Side-chain swaps in an antibody Fv against the competence-specific genes regulator

The target was the competence-specific genes regulator from Gammaproteobacteria.

Target sequence: MSDFSDFLREQFSHLGDVSVRRMFGGAGLFCDGLMFALVADEVVYLKVDDHNRAAFEEKELEPFVYQRKAQPVTLSYHRAPEEIFDDPDAARYWGRLALDAAVRGRKT

Starting Fv, numbered sequentially along each chain: VH: EVQLVQSGAEVKKPGASVKVSCKASGYSITSLATHWVRQAPGQGLEWIGGIYLSIGLIKYRQKFQGRVTMTADTSTSTVYMELSSLRSEDTAVYYCARDSEIYSPGQSVVEIYVWGQGTLVTVSS VL: DVQVTQSPSSLSASVGDRVTITCRSSQSLEDFLFGDQLSWYLHKPGKAPQLLIYEASNRASGVPDRFSGSGSGTDFTLTISSLQPEDFATYYCMQDYKNPLTFGQGTKVEIK

Predicted starting complex, target first:
């Protein structure tokens, strides 16, 4: 379905030129070549680092976890709060948090 | 031009390990996933696993977990697949392949899966 | 795991024939972000697999018009409208809706 992809691009369009790219049976959201979110099993996860982690932990937003060699591996992406889908101000706030984390990761 | 060039054929004894390399050119191996697929003689294609470096995602098919390790060296643009505790049924042609970069409608469509030439691994006593 | 099953396992055909291969998935492959996550590959001995169709119905770059894909959800079809000599190969469907990626068992197309 491309309609949900279009929705996500529009919802985060304030960040810049947002694209949705197919990845590993899921998708990534990119802004200016930087991945700031991933979509897996119909769930949107936002990029997290030490700078923005507290915001995600305060709302109890879980990290993306998958099994590798029978051990859980946690990625630096946490579930996006549901309000990003219905509230443009929420999408702006959380999207900016994610993109800033992605930018900081590129610069290290 | 996007290319994936794999290491040459290997002959191994049961219980040994093999490490197949896949050198990429024409794109960044950190920006797109690399898959590994094999075909045993007289059999169909079988996915082994994949690696996406920029997000730290590595997935293995369950039957290979514990015996397969995928790594990469970004300085040489090379992805590796190592399979340990080899058995005769691991005799196969092993392919690396770049993930498709298909965007949603209305955006650029990046070229579809690119495959390496294959590496024959023979396991015999 | 999502299983995909092809039919037939093999077939014999002449140059110019219309060939139809089906692929059935154990669950719907319809994706919220993209089309149906079903691809078709051509594979010849000694060669790497070649992508023909992605997202059920989209022809890959450089693939001749005689190849078409159709279907949705759980039932998919690859059609070759007029078989050519270079089309004798084994054809695979593949799903990448969920990991692990899985291939059908293959359909060998042989010259009659």
């Amino acid at each position: 379905m491309s309609d949900f992809s279009d929705f996500l691009r529009e919802q985060f369009s304030h960040l810049g030129d947002v694209s949705v790219r197919r990845m590993f049976g899921g998708a990534g959201l990119f802004c200016d070549g930087l991945m700031f979110a991933l979509v897996a099993d119909e769930v949107v996860y936002l990029k997290v680092d030490d700078h923005n982690r507290a915001a995600f932990e305060e709302k109890e937003l879980e990290p993306f976890v998958y099994q590798r060699k029978a051990q859980p591996v946690t990625l630096s992406y946490h579930r996006a709060p549901e309000e990003i889908f219905d509230d443009p101000d929420a999408a702006r706030y959380w999207g900016r948090l994610a993109l800033d984390a992605a930018v900081r990761g590129r610069k290290t | 031009e996007v290319q994936l060039v794999q290491s040459g054929a290997e002959v191994k004894k049961p219980g040994a390990s093999v490490k197949v390399s896949c050198k990429a050119s024409g794109y960044s191996i950190t920006s797109l996933a690399t898959h590994w697929v094999r075909q045993a003689p007289g059999q169909g294609l079988e996915w082994i696993g994949g690696i996406y470096l920029s997000i730290g995602l590595i997935k293995y098919r369950q039957k290979f977990q514990g015996r397969v390790t995928m790594t990469a060296d970004t300085s040489t643009s090379t992805v590796y697949m190592e399979l340990s505790s080899l058995r005769s049924e691991d005799t196969a042609v092993y392919y690396c392949a770049r993930d498709s970069e298909i965007y949603s409608p209305g955006q650029s469509v990046v070229e579809i899966y690119v495959w390496g030439q294959g590496t024959l691994v023979t396991v015999s006593s | 795991d999502v299983q995909v099953t092809q039919s037939p396992s093999s077939l014999s055909a002449s140059v110019g024939d219309r060939v139809t291969i089906t692929c059935r998935s154990s669950q719907s492959l319809e994706d919220f972000l993209f089309g149906d996550q079903l691809s078709w590959y051509l594979h010849k001995p000694g060669k790497a697999p070649q992508l023909l169709i992605y997202e059920a119905s989209n022809r890959a770059s450089g693939v001749p018009d005689r190849f078409s894909g159709s279907g949705s959800g759980t039932d998919f079809t690859l059609t070759i409208s007029s078989l050519q000599p270079e089309d004798f190969a084994t054809y695979y469907c593949m799903q990448d809706y969920k990991n692990p990626l899985t291939f059908g068992q293959g359909t060998k197309v042989e010259i009659k």

All structures and binding outcomes described here were predicted by computation, not measured.

The first variant carried VH H35E, Y52F and S104L with VL F32N; predicted binding was greatly diminished. In the parent, VH H35 and Y52 lay against target F24, and VL F32 against target F4 and E42. The variant could not be placed reliably, and no single swap could be blamed.

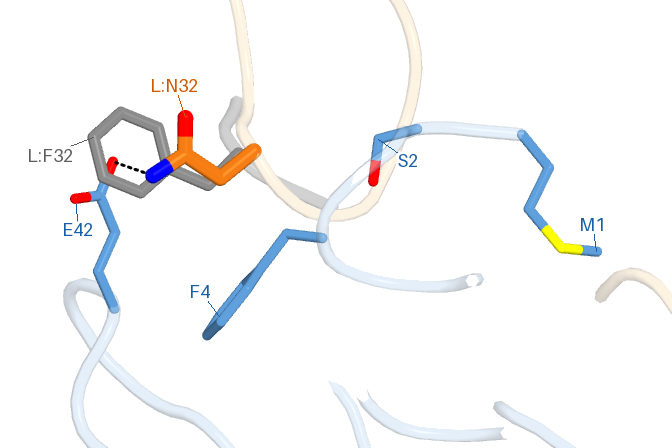
VL F32N near target F4 and E42, with the old side chain gray, the new one orange and target residues blue. Here and below, any dashes link polar atoms that lie close in one sampled model; the text counts only contacts that most of the models share.

When VH L32N and VL F32L were made, predicted binding went down sharply. VH L32 had only grazed target R21, whereas VL F32 had rested on target F4 and E42. No dependable complex emerged to show which change mattered.

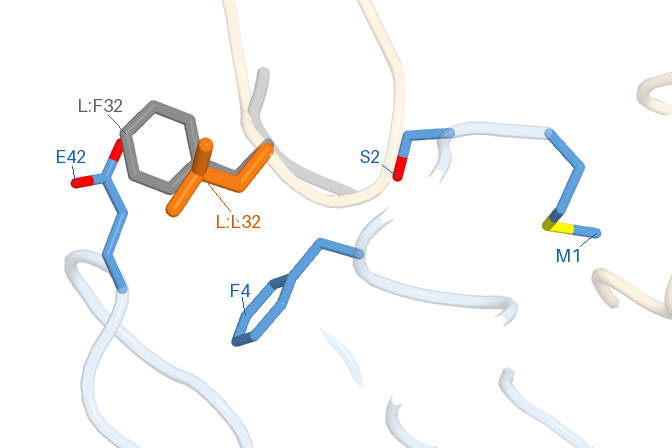
VL F32L near target F4 and E42.

VL F34G and N99T were tried; binding dropped, per the model. VL G34 gave up the ring's packing on target R22 and A27, and VL T99 traded a hydrogen bond to the target F24 backbone for packing. VH framework hydrogen bonds to target K69 also disappeared, and new salt bridges to target R22 apparently did not compensate.

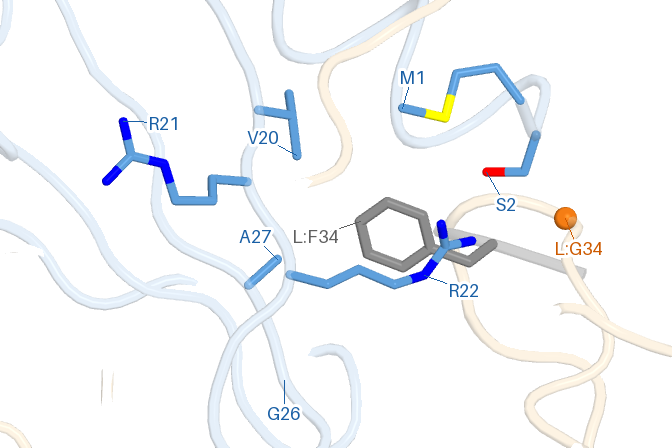
VL F34G beside target R22 and A27.

VH I51S, K59L and S104R with VL F34L yielded a binder expected to grip about as firmly as the parent, which was retained. VL L34 kept target A27 but lost R22, while VH L59 added contact with target F24 and VH D99 paired with target R22. Gains and losses may have cancelled.

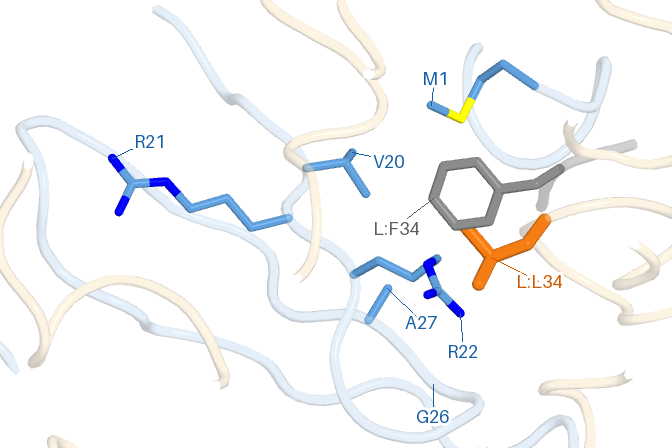
VL F34L beside target R22 and A27.

The next variant carried VH G56D and VL F32I; predicted binding was enhanced, and it became the parent. VH D56 kept the backbone hydrogen bond to target Y66 and added both a backbone hydrogen bond and a salt bridge to target R68. VL I32 still covered target F4 and E42. The charge pair plausibly helped, although neither swap was isolated.

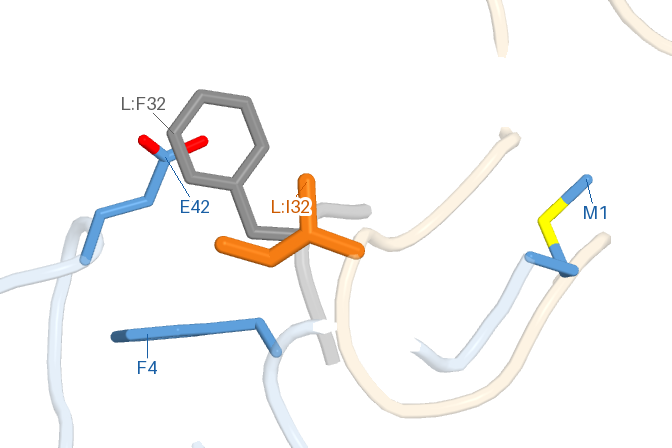
VL F32I with target F4 and E42.

With VH E101Y and VL L33F, modelled binding went down. VH Y101 gained packing on target R21, and VL F33 reached target L8, V20 and A27 but lost a backbone hydrogen bond to target S2. The broader contacts did not explain the decline, though removing an acid near an arginine may have been costly.

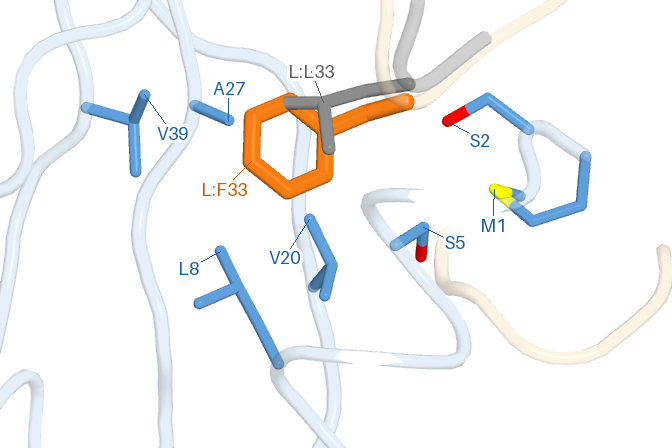
VL L33F among target S5, L8, V20, A27 and V39.

VH K59E and VL F34Y were tried; binding fell steeply, per the model. VH K59 had lain against target F24 and Y66, and VL F34 against target V20, R21, R22 and A27. A carboxylate beside aromatic rings or a crowded hydroxyl could have been unfavorable, but no reliable pose was available to tell.

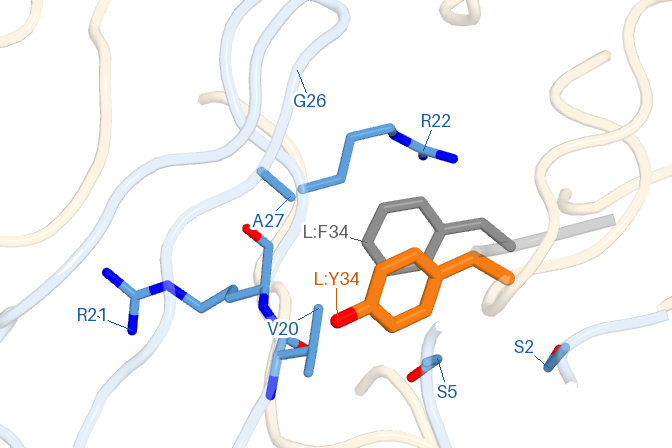
VL F34Y laid onto the parent's pose, near target V20, R21, R22 and A27.

VH A33I with VL L101Y yielded a binder predicted to grip more firmly, and both swaps were carried forward. The larger VH I33 reached target M23 as well as F24. VL Y101, replacing a leucine without steady contact, packed against target F24 and hydrogen-bonded to its backbone and that of G25. Together they probably enclosed this loop more fully.

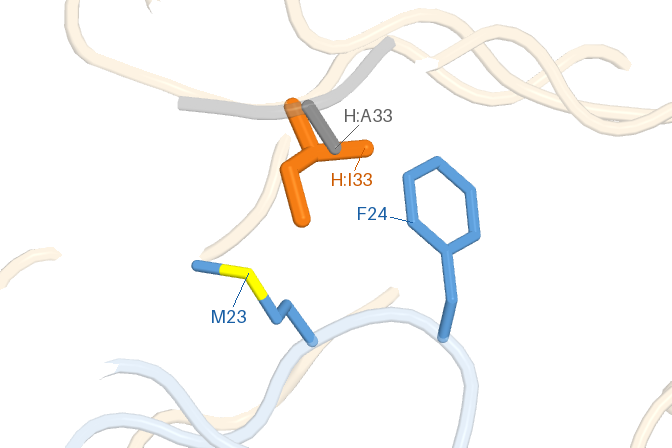
VH A33I with target M23 and F24.

Another variant carried VL F34G alone; predicted binding was enhanced, making it the parent. Removing the ring gave up packing on target M1, V20, R22 and A27, while the backbone hydrogen bond of VL L33 moved from target S2 to S5. Glycine may have let the binder loop settle differently. The earlier decline with this swap could therefore have reflected VL N99T or the different parent.

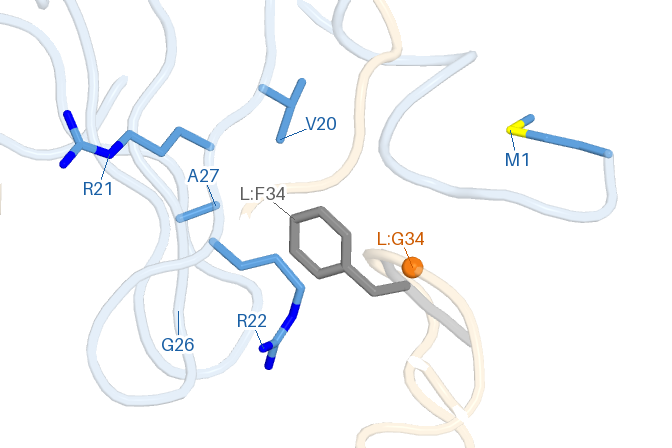
VL F34G near target M1, V20, R22 and A27.

When VH Q107Y and V110E were combined with VL L33F and D36Y, predicted binding went up, and all were kept. Neither VH position had held a steady contact. VH Y107 now lay on target V20 and R22, while VH E110 formed a salt bridge with target R21 and a main-chain hydrogen bond with target R22, chemistry suited to a basic strand. VL F33 added packing on target S5 and V20, whereas VL Y36 made no lasting contact. Individual contributions remained unresolved.

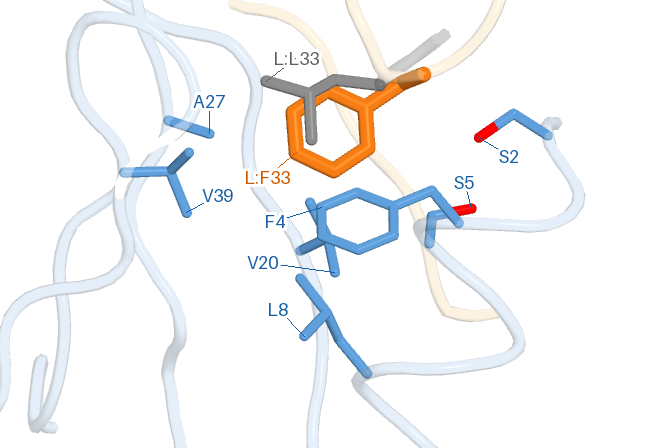
VL L33F among target F4, S5, V20 and A27.

VH I58D and VL G34T were tried; binding dropped sharply, per the model. VH D58 gained a salt bridge to target R68 and a hydrogen bond to target Y66, while VL T34 merely brushed target R22. However, VH H35 and Y52 lost their packing on target F24, which may have outweighed these gains despite VH W47 moving in.

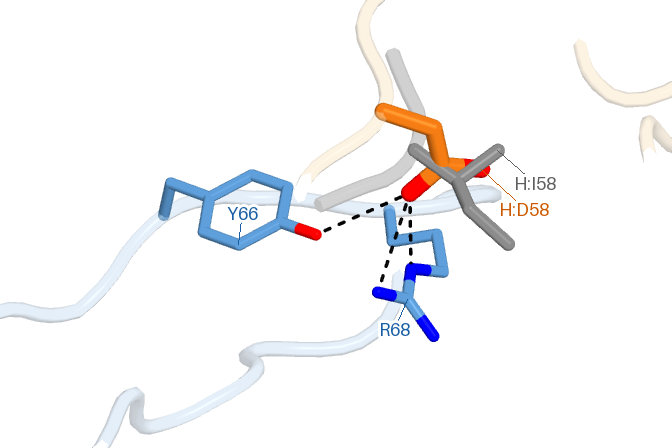
VH I58D with target Y66 and R68.

VH V109T with VL I32S yielded a binder expected to grip less firmly than the parent. VH T109, like the valine, scarcely reached target R22. VL S32 hydrogen-bonded to target E42 but no longer covered target F4, suggesting that nonpolar contact was worth more there. VH H35 and Y52 again withdrew from target F24.

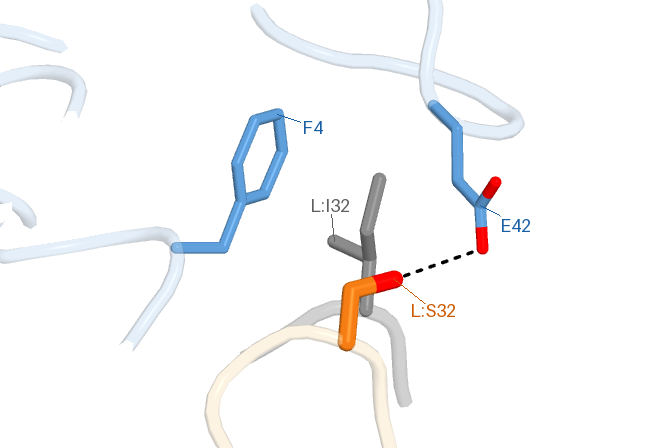
VL I32S with target F4 and E42.

A further variant carried VH I33V, G50D and D56W with VL D31F; predicted binding was greatly diminished. No credible pose was obtained. Possible causes included losing the salt bridge from VL D31 to target R22, shortening VH I33 against target M23 and F24, and putting a charge at VH position 50 beside that same ring.

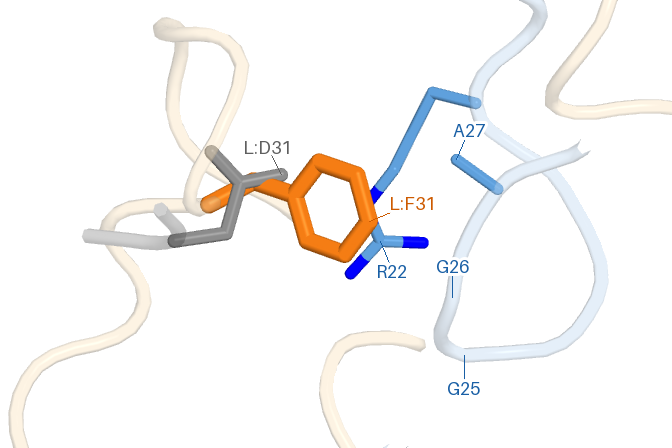
VL D31F laid onto the parent's pose, near target R22 and G25.

With VH G106R and VL D31L, computed binding went down steeply. VH R106 paired with target D6 but lost glycine's backbone hydrogen bonds to target R9 and V20, and brought a like charge close to target R9. VL L31 could not keep the salt bridge to target R22, although VL E55 formed one instead. Either swap could have contributed.

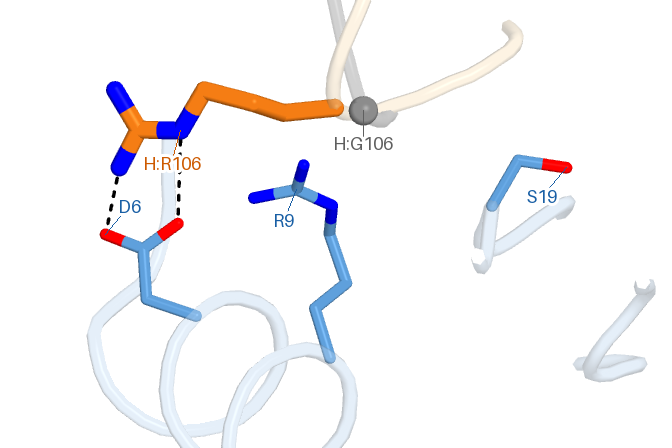
VH G106R near target D6, R9 and S19.

The best design combined VH A33I, G56D, Q107Y and V110E with VL F32I, L33F, F34G, D36Y and L101Y. It had a confidently modelled interface and was predicted to bind far better than the starting Fv.

Final sequence: VH: EVQLVQSGAEVKKPGASVKVSCKASGYSITSLITHWVRQAPGQGLEWIGGIYLSIDLIKYRQKFQGRVTMTADTSTSTVYMELSSLRSEDTAVYYCARDSEIYSPGYSVEEIYVWGQGTLVTVSS VL: DVQVTQSPSSLSASVGDRVTITCRSSQSLEDIFGGYQLSWYLHKPGKAPQLLIYEASNRASGVPDRFSGSGSGTDFTLTISSLQPEDFATYYCMQDYKNPYTFGQGTKVEIK

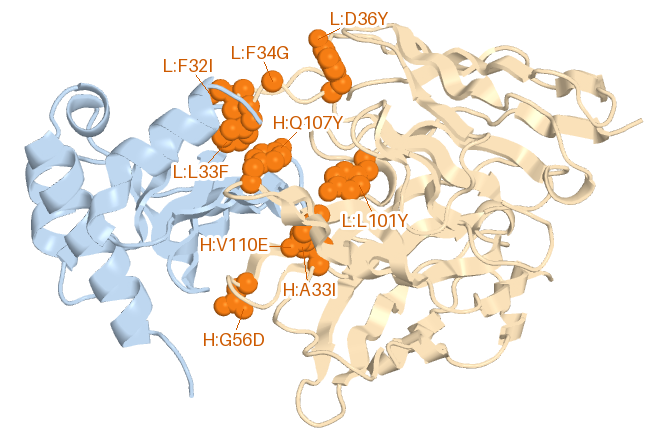
The final complex, with the target pale blue, the binder pale orange and side chains that differ from the start as orange spheres.

Overall, the predictions favored enclosing target M23 and F24 with nonpolar and aromatic side chains, supplied by VH I33, H35, Y52 and L57 and VL Y101. Along the target strand from V20 to R22, they favored backbone pairing through VH G106, S108 and E110, an aromatic ring at VH Y107, and acids facing the arginines: VH E101 and E110 for target R21, and VL D31 for target R22. Near target F4, they favored hydrophobic VL I32 and F33 followed by glycine. VH residues 57 to 60 covered target Y66, R68 and K69, while the salt bridge from VH D56 did not persist.

The changes to avoid, all inferred from combined swaps, were acids beside the target F24 ring, polar residues at VL position 32, loss of the acid at VL position 31, and positive charge near target R9. An added salt bridge did not ensure better predicted binding when established packing was lost.